Interviewer: The target is an ACT domain-containing protein from a Rhodospirillaceae bacterium, possibly just one domain of it, and the binder is a 73-residue minibinder.

Target sequence: MSARTETSQTTEQTDPSAFPEAASHYFQIQTVADPSALSRVMELFAQRSLLPVEVSCKHVCHADGDDLHIHIAINDLCPNIAANLAARMRNIVPVTRVVLEPAEG

Starting design: DDSLKEAIAEALLLLFEGAFRYGEEVIRAVRELFGSGEREIEADDGSVYIIKLSFDADARTATFSIRKKRPPN

A model of the two together, with the target as the first chain:
Amino acid sequence: MSARTETSQTTEQTDPSAFPEAASHYFQIQTVADPSALSRVMELFAQRSLLPVEVSCKHVCHADGDDLHIHIAINDLCPNIAANLAARMRNIVPVTRVVLEPAEG
Amino acid sequence: DDSLKEAIAEALLLLFEGAFRYGEEVIRAVRELFGSGEREIEADDGSVYIIKLSFDADARTATFSIRKKRPPN
């Protein structure tokens, strides 16, 4: 007579594993050599009270101008937050390139 | 290359001011870490952090690392 009908439509967004566990991340950031560039990048971490485990900054000199190469390693960070940080870094004027990778431990 | 050292020190100060509000102790520790060395800094919440700062003038590279010290028990 009547077909079986699924009335339970509540597909919660996902199971509990939809929020990936915190992991280690590595940011590779290239900027124009501006004394404030590193500070602007670090402010994004400070605003969230995040503490990177390692930050290195290399001043690279070219005939065309100077760059900063900034590498940041951070542990225990949700991938969604890491991606948000990378996107915000790309909006910083001196920043020219951001690559976000999983860090190997 | 003194400007690179200043940029790193300023970045460290911003990181600590935003996360921990240490003020003068962080400033002093960063200044003492020019060159190579490790220092311990205690946060207001009692957490202890170890900061290592190094500068390689030939490579034009400044590196700092921060790790939370594991409690003894």

How does the starting design sit?

Designer: Every structure and binding effect here is computed, not measured. The binder's third strand runs alongside a target strand, with backbone hydrogen bonds from binder R60, A62 and F64 to target H59, C57 and V55. Its first helix covers the neighbouring, largely hydrophobic surface, where binder A7, I8, A11 and L15 meet a patch including target P35, L38, M42 and L51.

Interviewer: What happens with I8V+A62T in the binder?

Designer: Predicted binding is about the same, so the starting design stays. Originally, helix residue I8 rests against target L38 and C57, and strand residue A62 pairs with the C57 backbone. The variant's placement is too uncertain to say what either new side chain does.

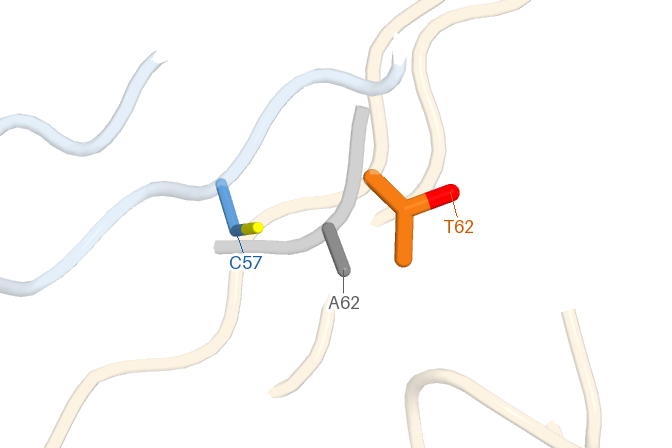
A62T near target C57, with the variant laid onto the earlier pose, the old side chain gray, the new one orange and target residues blue. Throughout, dashed lines are the polar contacts of just the one model drawn; the discussion ignores those that don't recur across predictions.

Interviewer: And E10Q, in the first helix?

Designer: It makes no real predicted difference and is set aside. Glutamate and glutamine both just graze target S39, so the charge seems to matter little in this pose.

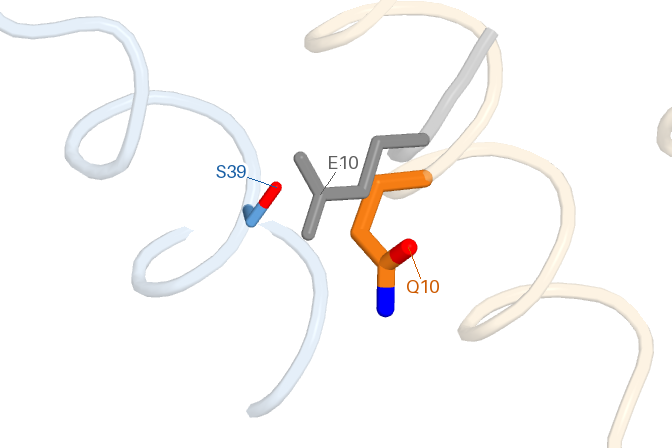
E10Q beside target S39.

Interviewer: What about S65R, on the third strand?

Designer: That design is predicted to bind better and becomes the best design so far. Serine simply lies against target E54, while arginine adds a salt bridge to it, a likely source of the gain. The pose also shifts, separating binder F20 from target L51 and binder T61 from target K58.

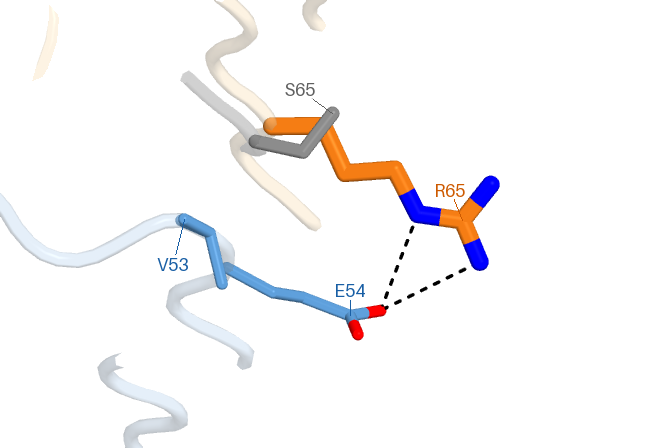
S65R with target V53 and E54.

Interviewer: With R65 in place, what does F20Y do?

Designer: It is expected to help, and is kept. In the shifted pose, loop residue F20 touches target A33 and L68, whereas tyrosine finds no lasting partner. Binder L15 picks up target L51, so any benefit may be indirect.

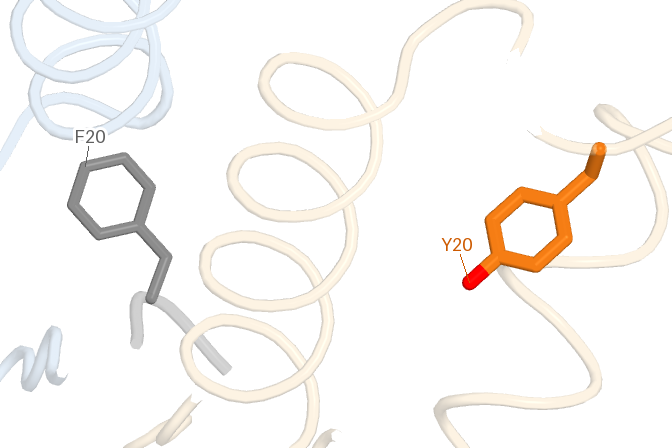
F20Y, with the old binder laid onto the new pose and no target residue near enough to draw.

Interviewer: How does A7M+L15V+Y20G compare?

Designer: It is a predicted gain, and all three swaps carry forward. In the helix, A7 touches only target L38, while the longer, flexible methionine also reaches P35 and L68. V15 keeps leucine's contacts with target M42, L51 and P52, and G20, like the tyrosine, has no stable partner. Binder I8 gains target V55, S56 and C57, though binder F16 loses L51 and binder R60 loses C61. Fuller hydrophobic packing is plausible, but no single swap can take the credit.

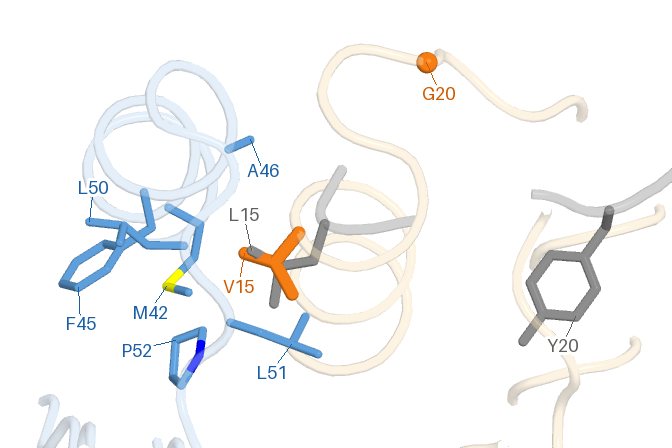
L15V and Y20G, with target M42, F45, A46, L50, L51 and P52.

Interviewer: And L14I+D58K+R60Q?

Designer: This is predicted to bind better, making it the best design so far. Where L14 meets only target S39, I14 also reaches M42 and E43 along the target helix. Binder loop position 58 has no regular contact either way. Q60 keeps the backbone bond to target H59 but gives up arginine's additional hydrogen bond and packing there. Isoleucine's broader fit may contribute, though the swaps come together.

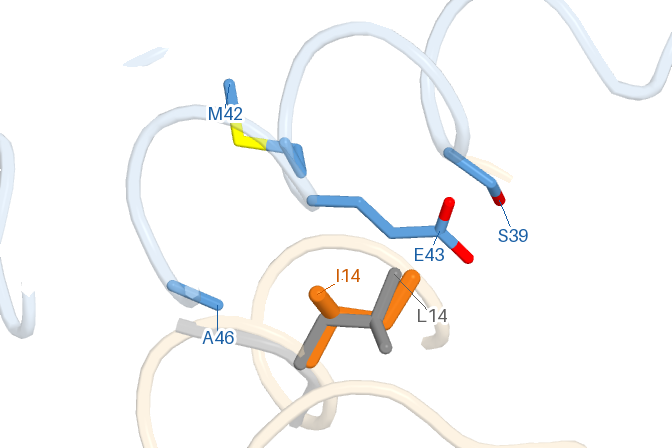
L14I with target S39, M42, E43 and A46.

Interviewer: What comes of A62E+F64H+R65V, all on the third strand?

Designer: A large predicted loss, and the swaps are dropped. Beforehand, A62 and F64 pair with target C57 and V55, and R65 bridges to E54. Afterwards the binder has no reliable placement. Adding a negative charge, making a hydrophobic ring more polar and removing the salt bridge could each do harm.

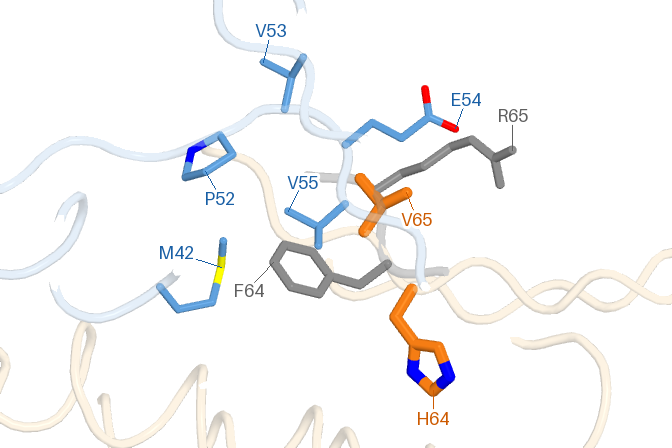
F64H and R65V, with the variant laid onto the earlier pose beside target M42, P52, V53, E54 and V55.

Interviewer: What if R65S alone restores the original serine?

Designer: That is expected to hurt, so arginine stays. Serine still touches target E54 but cannot form the salt bridge. Binder I8 also loses target L38, S56 and C57, while binder G18 gains a backbone hydrogen bond to S49. The result supports a role for the charge pair.

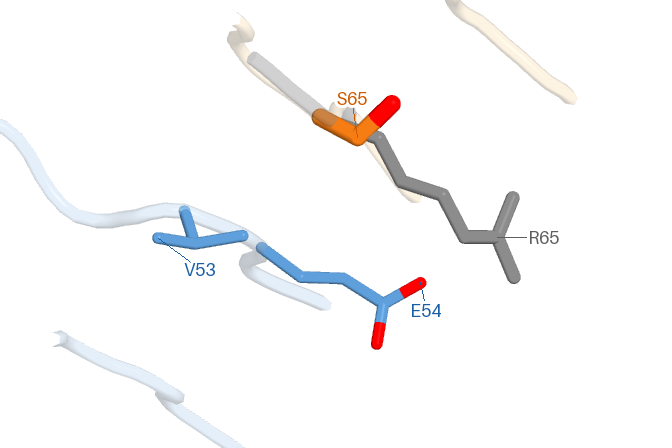
R65S with target V53 and E54.

Interviewer: How about I8Y, in the helix?

Designer: It is predicted to bind far worse and is discarded. Isoleucine nestles among target L38, V55, S56 and C57. Tyrosine keeps L38 and C57, even hydrogen bonding to the C57 backbone, but loses V55 and S56. New contacts from binder F16, G18 and Q60 do not compensate. A large ring with a polar tip probably fits poorly here.

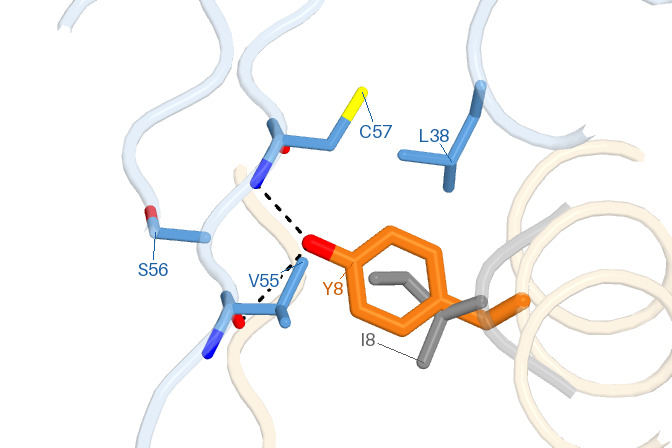
I8Y among target L38, V55, S56 and C57.

Interviewer: And M7F+I8T+R65N?

Designer: The predicted loss is large, so none is kept. F7 retains target P35 but loses methionine's reach to L38 and L68. The smaller, polar T8 only brushes L38 and C57. N65 hydrogen bonds to target E54 in place of the salt bridge, and binder G18 bonds to S49. Both helix packing and the charge pair suffer, so the blame cannot be apportioned.

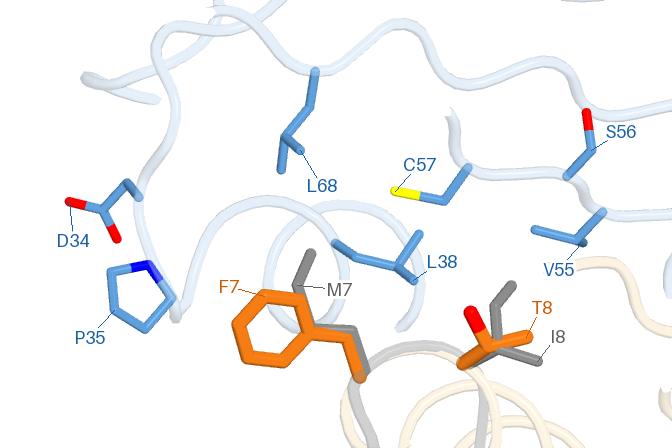
M7F and I8T with target D34, P35, L38, V55, S56, C57 and L68.

Interviewer: What does R65Q do?

Designer: It is predicted to bind worse, and R65 remains. Glutamine is long and polar and still lies against target E54, but the salt bridge disappears. Reach without positive charge seems insufficient.

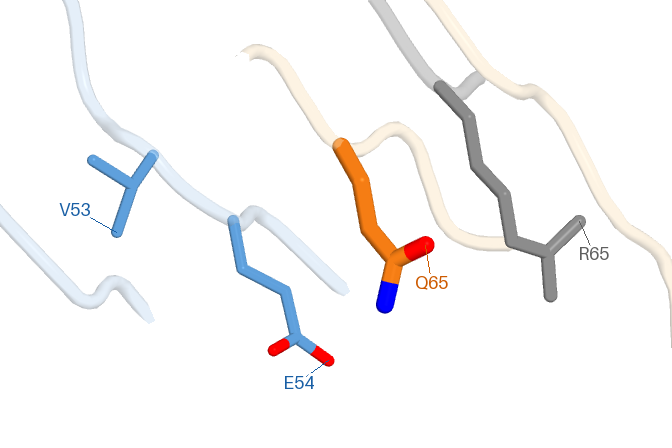
R65Q with target V53 and E54.

Interviewer: And T63D, on the same strand?

Designer: This swap is expected to hurt and is left out. Threonine sits against target E54 and S56. Aspartate keeps S56 but brings a negative charge close to E54, which probably repels it. Binder G18 and Q60 gain contacts, but binder L4 loses target H59, and I8 loses L38 and S56.

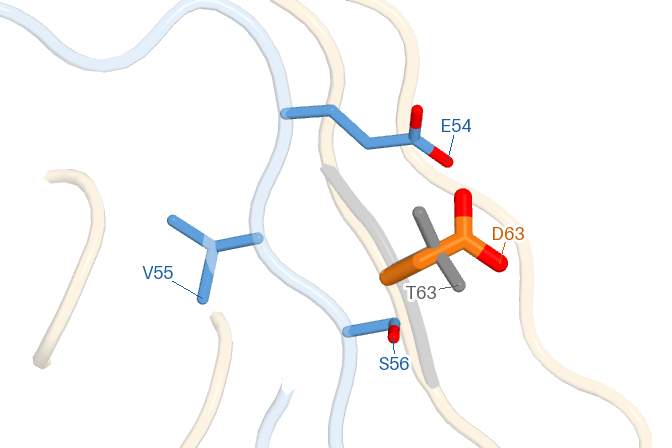
T63D with target E54, V55 and S56.

Interviewer: How does V15L+A59E+R65T fare?

Designer: It is a predicted loss, leaving the best design so far unchanged. Leucine at 15 holds target M42 and P52 but not L51. In the binder loop, A59 hardly reaches target K58, whereas E59 forms a salt bridge with it. T65 touches target E54 without arginine's bridge. Binder I8 also loses L38, V55 and S56, while Q60 settles against H59. The new charge pair does not appear to offset the losses.

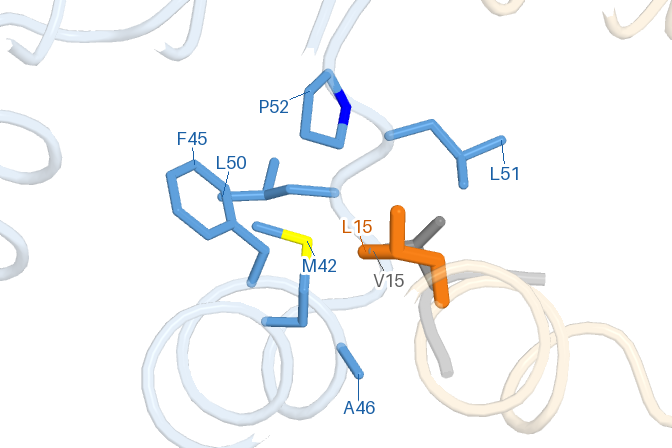
V15L with target M42, F45, A46, L50, L51 and P52.

Interviewer: What about E17I+A43R?

Designer: That design is predicted to bind better and takes over as the best design so far. Helix position 17 makes no persistent target contact before or after. On the binder's first strand, A43 makes none either, and R43 only skims target L51. The contacts do not explain this gain.

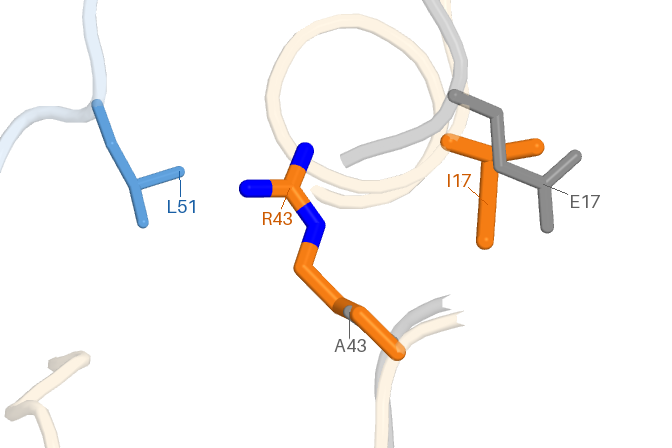
A43R and E17I near target L51, with the old binder laid onto the new pose.

Interviewer: From there, what does E10T do?

Designer: It brings a large predicted loss, so glutamate stays. By now binder E10 hydrogen bonds to target S39, which threonine scarcely reaches. Binder I8 loses target V55 and S56, though Q60 gains packing against H59. Since glutamine made no difference earlier, length may matter more than charge, although that comparison comes from a different pose.

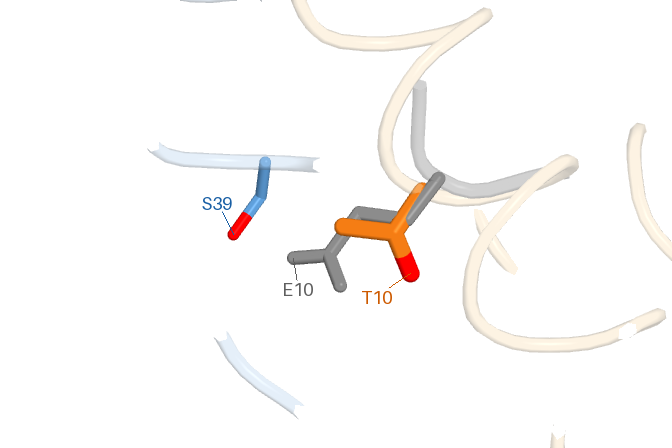
E10T beside target S39.

Interviewer: And A62Y, on the third strand?

Designer: It is predicted to bind far worse and is not adopted. The backbone bond to target C57 survives, but binder L4 loses H59, and I8 loses V55 and S56. The bulky ring may crowd the helix away from the target strand.

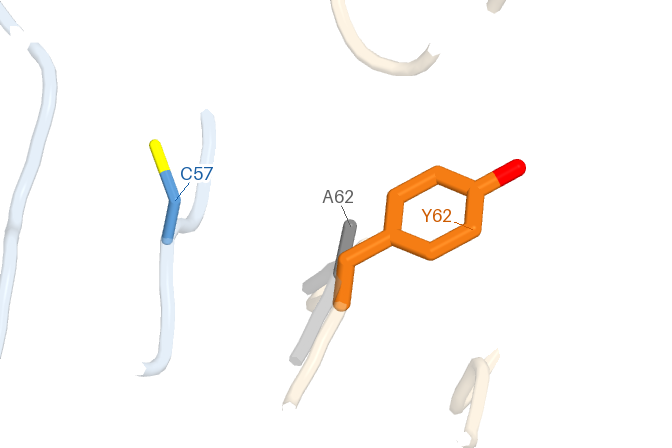
A62Y beside target C57.

Interviewer: What happens with D1S+Y49L+A59E?

Designer: The combination is expected to hurt, and it is dropped. The binder's first residue has no consistent target contact in either form. On its second strand, L49 touches target L51 as tyrosine does. Binder E59 again turns a glancing contact with target K58 into a salt bridge. These contacts leave the loss unexplained.

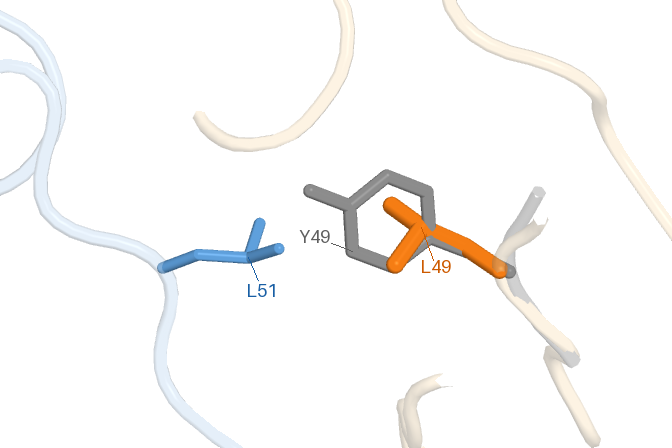
Y49L beside target L51.

Interviewer: Which design is best overall?

Designer: The one reached with E17I+A43R. It is predicted to bind far better than the start, with a confidently modelled interface, and carries A7M+L14I+L15V+E17I+F20G+A43R+D58K+R60Q+S65R.

Final design: DDSLKEMIAEALLIVFIGAGRYGEEVIRAVRELFGSGEREIERDDGSVYIIKLSFDAKAQTATFRIRKKRPPN

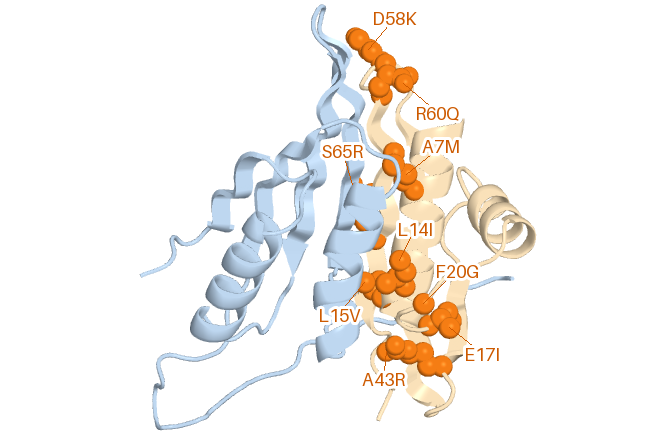
The final complex, with the target pale blue, the binder pale orange and side chains that differ from the start as orange spheres.

Interviewer: What does this target want from a binder?

Designer: The predictions favor a paired strand beside a closely fitted helix. Binder positions 60, 62, 64 and 66 make backbone bonds to target H59, C57, V55 and V53, with F64 and I66 adding hydrophobic contact. Along that strand, they favor small alanine at 62, uncharged threonine at 63 and arginine at 65, opposite target E54.

In the helix, they favor isoleucine at 8, between target L38 and the strand, and a long polar residue at 10 that reaches target S39. Binder M7, A11, I14 and V15 cover the surface from target P35 through M42 to L51, though the swaps at 7, 14 and 15 only appear in combinations.

The predictions argue against tyrosine at 8 or 62, threonine at 10, a negative charge at 63 and neutral replacements for R65. An added bond is no guarantee either: both designs with a salt bridge from binder E59 to target K58 are predicted to bind worse, although each carries other swaps too.